Minibinder recognition of a bacterial YceI family protein

A single cysteine, the only one in the target's sequence, sat on a strand of the site examined here. The target was a bacterial YceI family protein, or possibly one domain of it, and the binder was a 71-residue minibinder. All structures and effects on binding described here were predicted by computation and were not measured in a laboratory.

Target sequence: MSLVDSSISPRTSRFITVDVFTSGYRAVGKVGVTSHGAMGMMNDSTHSSLDMNDARMARLLMPTKLVDHFEVIRMMKKQVHAMCLSRQEDLGPHAIVRGGYLSTVEHKIRLTTQMFEIEGVMELPGRFDFTALITEGTREFIPIFNATLTAILIPNLKVESAGILINRKTVDIMALLTHRVKPES

Starting binder: MIRVVLVVSEDEVKNLKEEGSALAALAFALTASREAVLKTDDGKEYKITLDGNTLTFKSDDGESFTIELDL

Modelled complex:
């Protein structure tokens, strides 16, 4: 076999369980990752899609359709709003950008897409900069730690996760929770 | 860990079978994982499992009940 097989085909080192949300569907299954984890897989610009094994699917708005189950599905990354992870380490070794500093600053945030609300923590090397992260950032998917996802059209349904990868191009609103105005009662 | 949580009021628990949006959320939560948590606004939790068309709710204090889905 040629060097092409070993030099251009990233090797799956393990499978991780993920819960993935698009504008109309939830898909739960296992995805293969390299040592770079889910961050590496989702932000790999050489692949526009991902494969999910043992995938179970549900429509967000058609609750009487319980399960569609496939041995494998292919998902377009740009259509994914959120990928929820079982463990923070599933993000990979480079999930936190330190910018040359030994530590990061935690920012408690609330963001939305057209279908979901997410609250959680971003760990950044400095001040929160919406433009640098969301509008002009180079990473398509950004990590939110210790996060809760709420489906807007089913607001009593929540998903709690140690880490959620958010597609920055699906974000329509983002705010710092420290800026929340307290109601006078 | 990925934890799917359905949040309801205590009154909604008693009427859960007749709350269409709550049943929809519950069916959605259980579609892929077979297990979910129902949390009331006073903090009581029920573990929810689905077996066939039967939802089973079990609380930590031993309270248990079932709902049959009309699918």
């Amino acid at each position: 076999m040629s060097l092409v097989d070993s030099s251009i085909s990233p090797r799956t080192s393990r499978f991780i369980t993920v819960d993935v949300f698009t504008s109309g569907y939830r898909a739960v299954g296992k995805v293969g990752v390299t040592s770079h984890g889910a961050m590496g897989m989702m932000n790999d610009s050489t692949h526009s899609s991902l494969d999910m094994n043992d995938a179970r699917m549900a429509r967000l708005l058609m609750p009487t359709k319980l399960v569609d189950h496939f041995e494998v599905i292919r998902m377009m990354k740009k259509q994914v709003h959120a990928m929820c992870l079982s463990r923070q380490e599933d993000l990979g070794p480079h999930a936190i950008v330190r910018g040359g500093y030994l530590s990061t600053v935690e920012h408690k945030i609330r963001l939305t897409t057209q279908m979901f609300e997410i609250e959680g923590v971003m760990e950044l090397p400095g001040r929160f900069d919406f433009t640098a992260l969301i509008t002009e950032g180079t990473r398509e998917f950004i990590p939110i730690f210790n996060a809760t996802l709420t489906a807007i059209l089913i607001p009593n349904l929540k998903v709690e996760s140690a880490g959620i990868l958010i597609n920055r191009k699906t974000v329509d609103i983002m705010a710092l929770l420290t800026h929340r105005v307290k109601p006078e009662s | 860990m990925i934890r799917v949580v359905l949040v309801v009021s205590e009154d909604e628990v008693k009427n859960l079978k007749e709350e269409g949006s709550a049943l929809a959320a519950l069916a959605f939560a259980l579609t892929a994982s077979r297990e979910a948590v129902l949390k009331t606004d006073d903090g009581k939790e029920y573990k929810i499992t689905l077996d066939g068309n039967t939802l089973t709710f079990k609380s930590d204090d031993g309270e248990s009940f079932t709902i049959e889905l009309d699918l």

The starting binder could not be placed on the target with confidence. Each variant was made from, and compared with, the best design up to that point, called the parent.

Variant 1. The changes I2V, A22P and E63D together gave a large predicted gain in binding. The binder now took a defined position, with V2 of its first strand resting against target C84 and L85. Neither P22 in the second helix nor D63 in the fifth strand made a lasting contact. The smaller valine may have fitted better beside the cysteine, although the other changes could have acted through the binder's fold. All three were carried forward in the new parent.

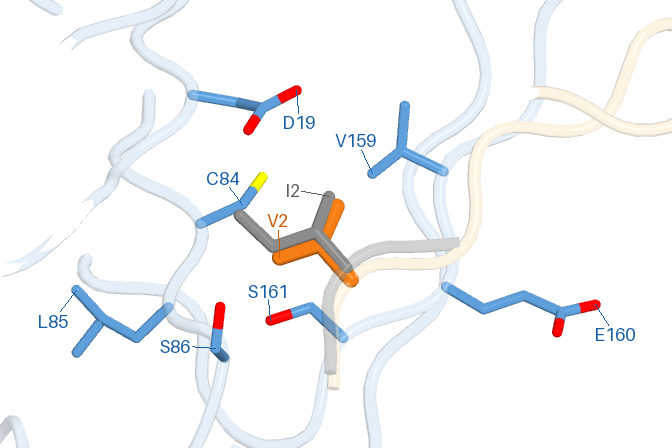
I2V near target C84 and L85, with the old side chain gray, the new one orange and target residues blue. The close-ups each come from a single predicted structure, whose polar contacts are dashed; the text counts only contacts that most of the models share.

Variant 2. With V2I, V7Y and I48V, the binder was predicted to bind far worse and no longer had a reliable placement. In the parent, V7 had paired its backbone with target N156 and leaned on N156 and K158, while I48, in the third strand, made no consistent contact. Restoring isoleucine at position 2 may have crowded the target, but its effect could not be separated from the others.

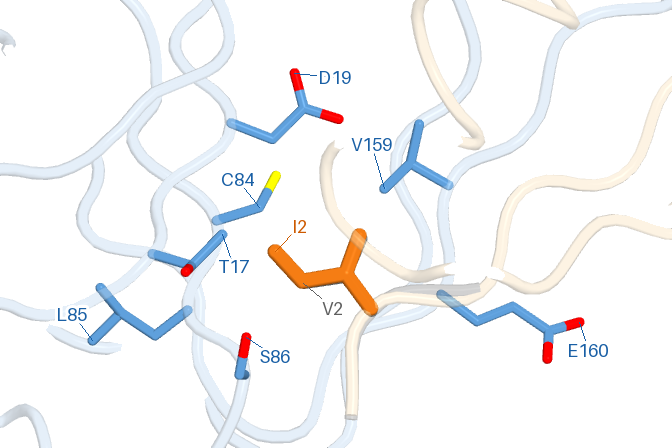
V2I beside target D19, C84 and L85.

Variant 3. Combining V2Y, V5I and L30M was predicted to weaken binding greatly. No convincing complex formed. Parent V5 had made a backbone hydrogen bond with target K158, and L30, on the second helix, had lain against target R26 and L157. A tyrosine ring may have been too bulky for the space V2 occupied, though either accompanying change could have contributed.

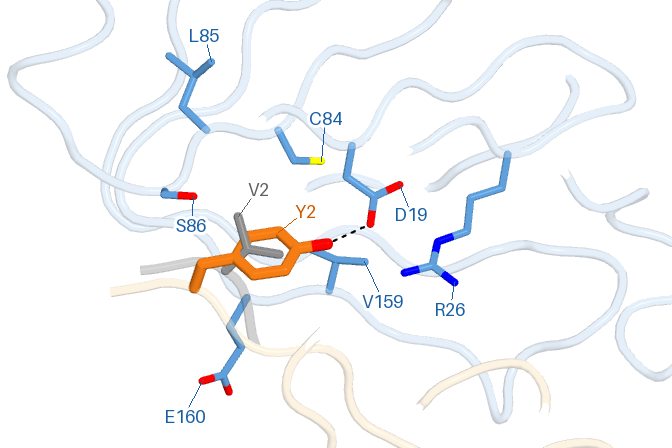
V2Y with target D19, C84 and L85 nearby.

Variant 4. M1D and V7Y produced a large predicted loss. Both positions kept their contacts, D1 with the backbone of target S86 and Y7 with target N156 and K158. Elsewhere, binder E12 and L23 let go of target N156, A32 moved from target V67 to R56, and A25 and A29 reached target T64 and R26, respectively. This rearrangement did not clearly account for so large a loss.

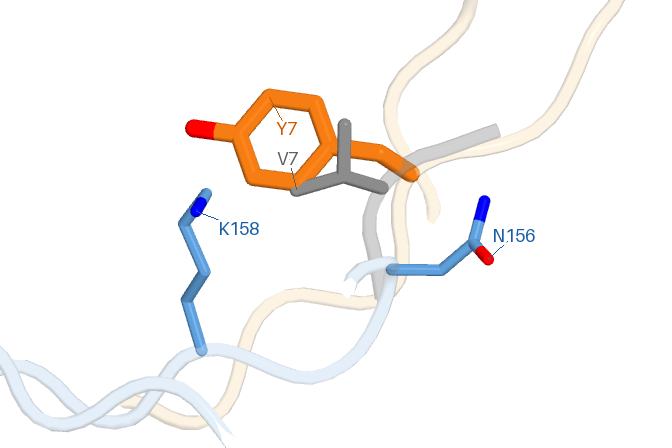
V7Y next to target N156 and K158.

Variant 5. The binder carrying L6R, A25E and F28W was a much poorer predicted binder, with no dependable position on the target. L6 had touched target N156 and F28 had touched target V67, whereas A25 had no regular partner. Two nonpolar residues had become charged and an aromatic ring had grown, so either the cost of burying charge or crowding was a plausible cause.

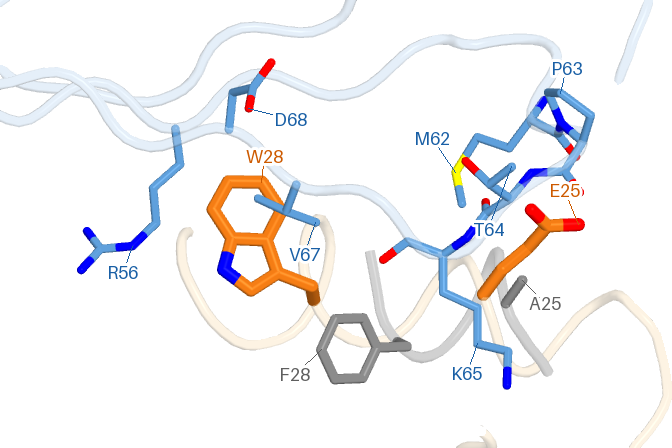
F28W and A25E laid onto the earlier design's pose, near target R56, P63 and V67.

Variant 6. V7Y with V13I was predicted to bind far worse. Y7 retained the hydrogen bonds to target N156 but packed only against K158, and position 13, in the first helix, stayed clear of the target. Binder A32 lost target V67. Binder R34 left the like charge of target R26 and hydrogen-bonded to T17 and S86, an apparently favorable move that left the outcome unexplained.

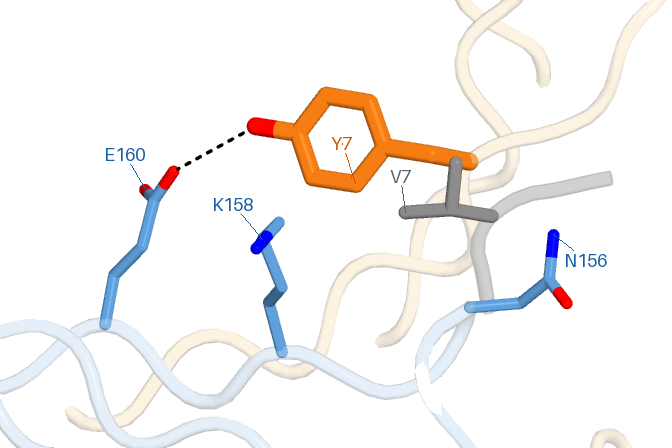
V7Y among target N156, K158 and E160.

Variant 7. V7Y alone caused a large predicted loss. Tyrosine kept all of valine's contacts and binder R34 again reached target T17 and S86, but binder E12 and L23 lost target N156, and A32 lost target V67. This change was therefore enough to impair predicted binding in this parent, perhaps because the ring disturbed how the rest of the binder sat.

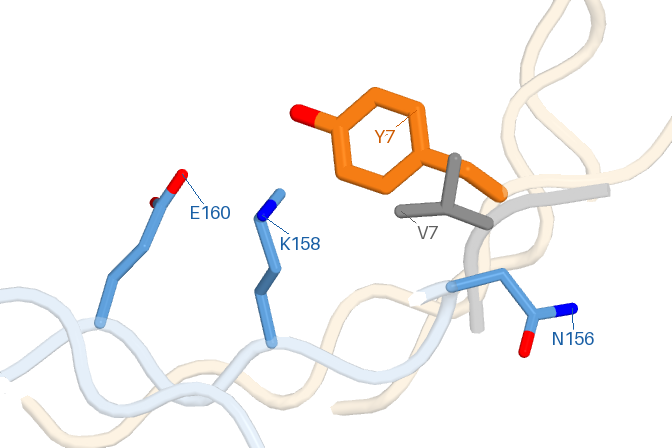
The single change V7Y, with target N156, K158 and E160.

Variant 8. M1D and S33G were together predicted to strengthen binding. D1 kept the backbone bond to target S86, while G33, in the loop after the second helix, gave up serine's contact with target V28. The binder shifted, bringing V4, V5 and P22 against target L157, E160 and I154, respectively, as V7 side-chain packing and the E12 and L23 contacts at target N156 disappeared. Glycine's flexibility may have allowed this reseating, but it was not tested alone. Both changes passed into the new parent.

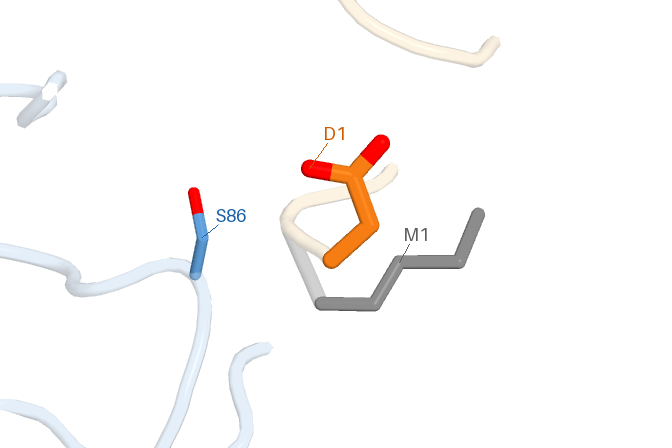
M1D beside target S86.

Variant 9. A large predicted loss followed V5A, L6V and T31D, and the binder's placement became uncertain. Parent V5 had rested on target E160, L6 on N156 and L157, and T31 had only grazed R56. Shortening two neighboring strand residues probably removed useful packing, and alanine favors strands less than valine does. The new charge on the second helix could also have mattered.

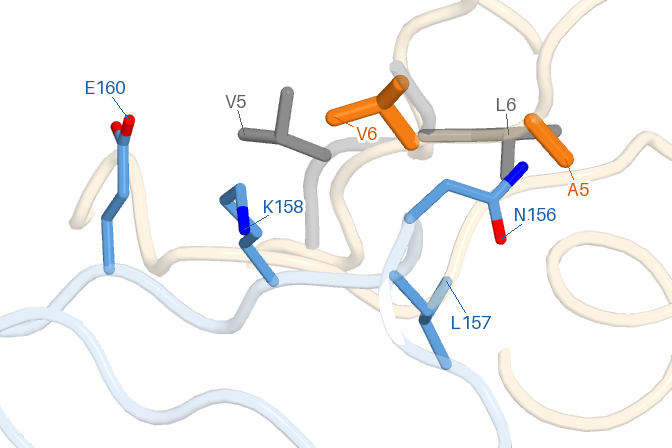
V5A and L6V laid onto the earlier design's pose, facing target N156, L157, K158 and E160.

Variant 10. A32L and K39I were predicted to weaken binding sharply. At the end of the second helix, L32 kept alanine's contact with target V28 and added R56. In the second strand, I39 lost lysine's faint contact with target E160, and binder P22 also parted from target I154. Leucine may have propped the helix away, or the positive charge near E160 may have been missed.

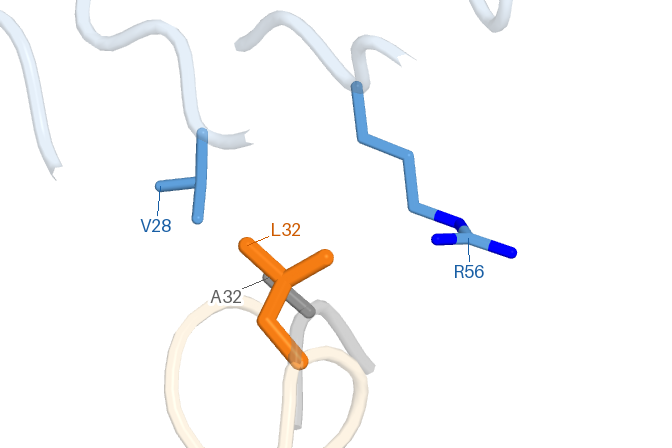
A32L against target V28 and R56.

Variant 11. L6W, V7I and K39R left predicted binding essentially unchanged. W6 and I7 preserved the contacts with target N156, L157 and K158, and R39 formed a salt bridge with target E160. Binder L26 replaced A25 against target L157. The strand evidently had room for larger nonpolar residues here, but the added salt bridge came with no net benefit, and the parent was retained.

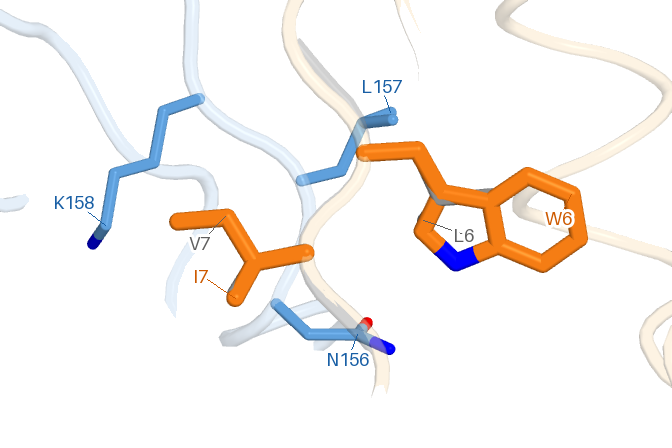
V7I and L6W along target N156, L157 and K158.

Variant 12. R3Y by itself made a far poorer predicted binder, for which no trustworthy complex emerged. R3 had held target E160 through both a backbone hydrogen bond and a salt bridge. Tyrosine could in principle supply the backbone bond but not the charge, which suggested that the ion pair helped keep the two strands aligned.

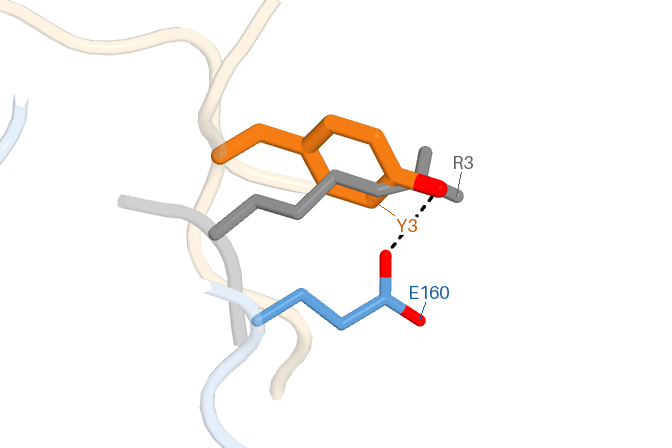
R3Y opposite target E160.

Variant 13. With A25D, the binder was predicted to bind worse. Aspartate still touched target L157, as alanine had, but binder P22 lost target I154. A carboxylate is costly to strip of water beside a leucine, and it may have nudged the start of the helix off this nonpolar patch. That reading also fitted the loss in variant 5, which included A25E.

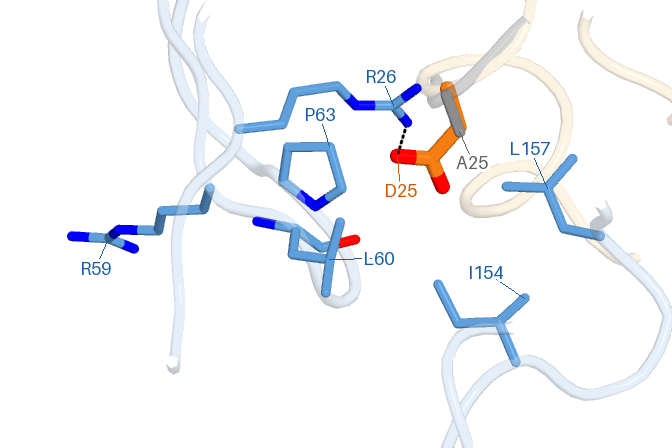
A25D near target P63, I154 and L157.

Variant 14. V7Y, made alone in the current parent, gave a predicted gain. Like valine, tyrosine hydrogen-bonded to target N156 and lay against K158, so the contacts did not explain the improvement. This parent, however, carried D1 and G33 and already lacked the E12, L23 and A32 contacts that tyrosine had displaced in variant 7. The shifted arrangement may have accommodated the ring better. Y7 was carried forward in the new parent.

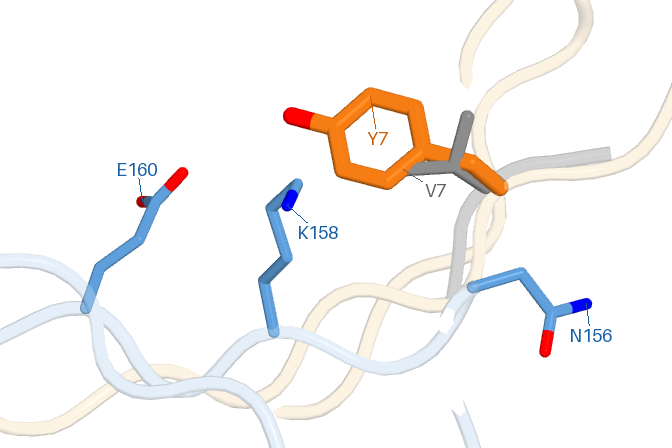
V7Y alongside target N156, K158 and E160.

Variant 15. V5D, R34T and L71I brought a large predicted loss and left the binder without a credible placement. Parent R34 had formed a salt bridge with target D19 and hydrogen bonds to S86 and the backbone of T17, a network that short, neutral threonine was unlikely to span. D5 also put a negative charge where valine had met target E160, and terminal L71 had touched target L66. Any of the three changes could have contributed.

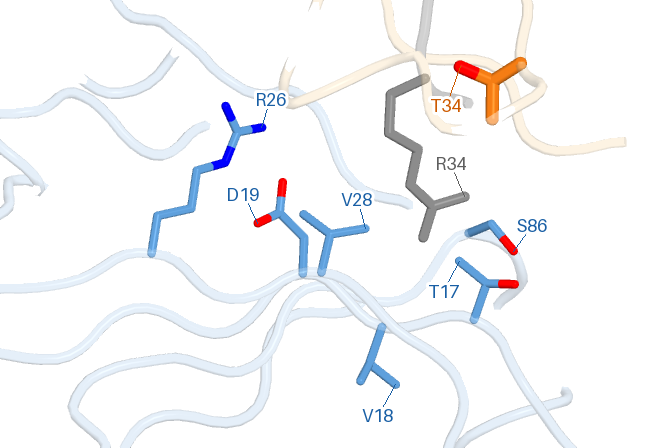
R34T near target T17, D19 and S86.

Variant 16. The pair V5I and R34N was predicted to bind much worse. I5 kept valine's contacts with target K158 and E160. N34 made only a hydrogen bond to target D19, giving up the salt bridge and the links to T17 and S86. The loss of arginine's reach and charge was the likelier cause, although neither change was isolated.

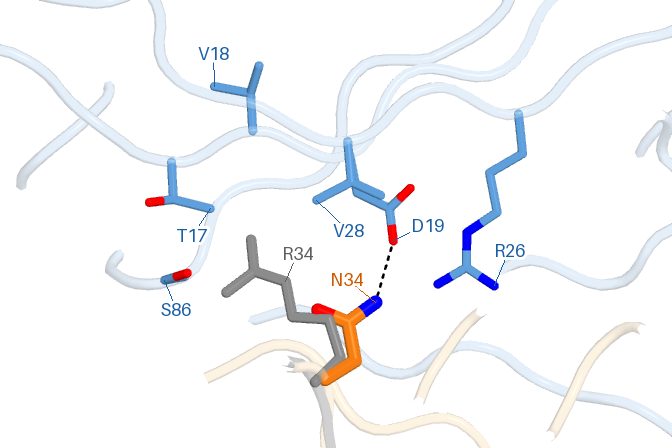
R34N with target T17, D19 and S86.

Variant 17. Y7F, F28Y and L69Y were predicted to weaken binding substantially. F7 kept tyrosine's contacts, and position 69, in the tail, merely brushed target K65 instead of L66. F28 had nestled among target R26, V28, R56, M57, A58 and V67, but Y28 touched only V67. The binder shifted, gaining contacts through L30 and R34 while V4, V5 and S21 lost ones to target L157, E160 and M62, respectively. The added hydroxyl at position 28 probably did not fit the pocket, though it was not tested separately.

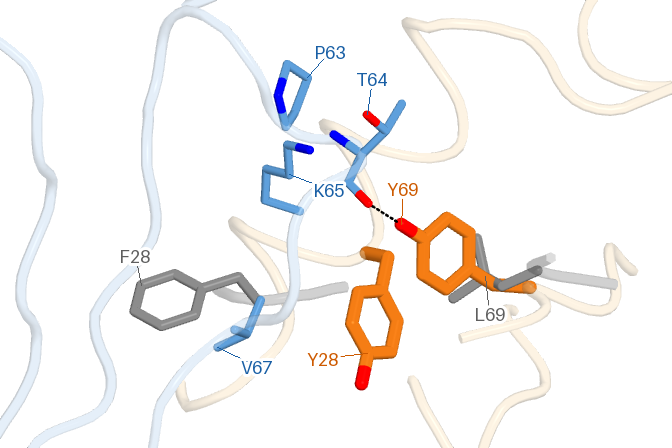
F28Y and L69Y, with the old binder laid onto the new pose, near target P63, T64, K65 and V67.

The best design was variant 14, which carried M1D, I2V, V7Y, A22P, S33G and E63D. It had a confidently modelled interface and was predicted to bind far better than the starting design.

Final binder: DVRVVLYVSEDEVKNLKEEGSPLAALAFALTAGREAVLKTDDGKEYKITLDGNTLTFKSDDGDSFTIELDL

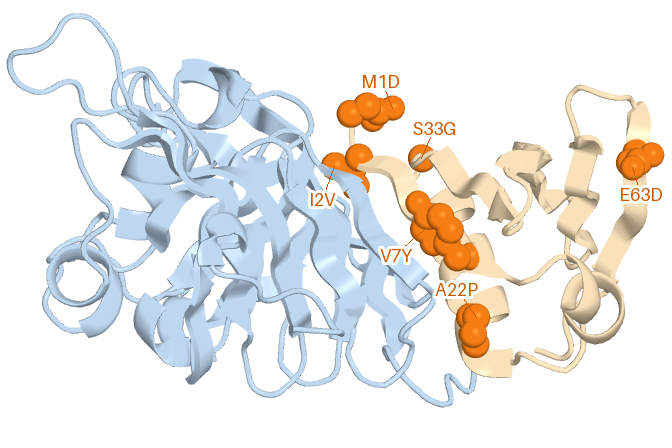
The final complex, with the target pale blue, the binder pale orange and side chains differing from the start as orange spheres.

The predictions favored a binder whose first strand paired with the target's, through backbone bonds from R3, V5 and Y7 to target E160, K158 and N156, with D1 bonded to S86. Along this strand they favored a small valine at position 2 beside target C84, arginine at 3 against E160, and nonpolar residues at 4 to 6. Tyrosine at 7 helped only in the parent that carried both D1 and G33.

On the second helix, they favored phenylalanine at 28 in the pocket around target V28, A58 and V67, and compact nonpolar residues at 22, 25 and 32 against target I154, L157 and V28. In the following loop, the preferred design had glycine at 33 and a long, positive arginine at 34 reaching target T17, D19 and S86.

The clearest things to avoid, each shown by a single change, were replacing R3 with tyrosine and placing aspartate at 25. Combined changes also argued, less firmly, against enlarging positions 2, 28 or 32, shortening 5 and 6, adding an acid at 5, or giving up R34.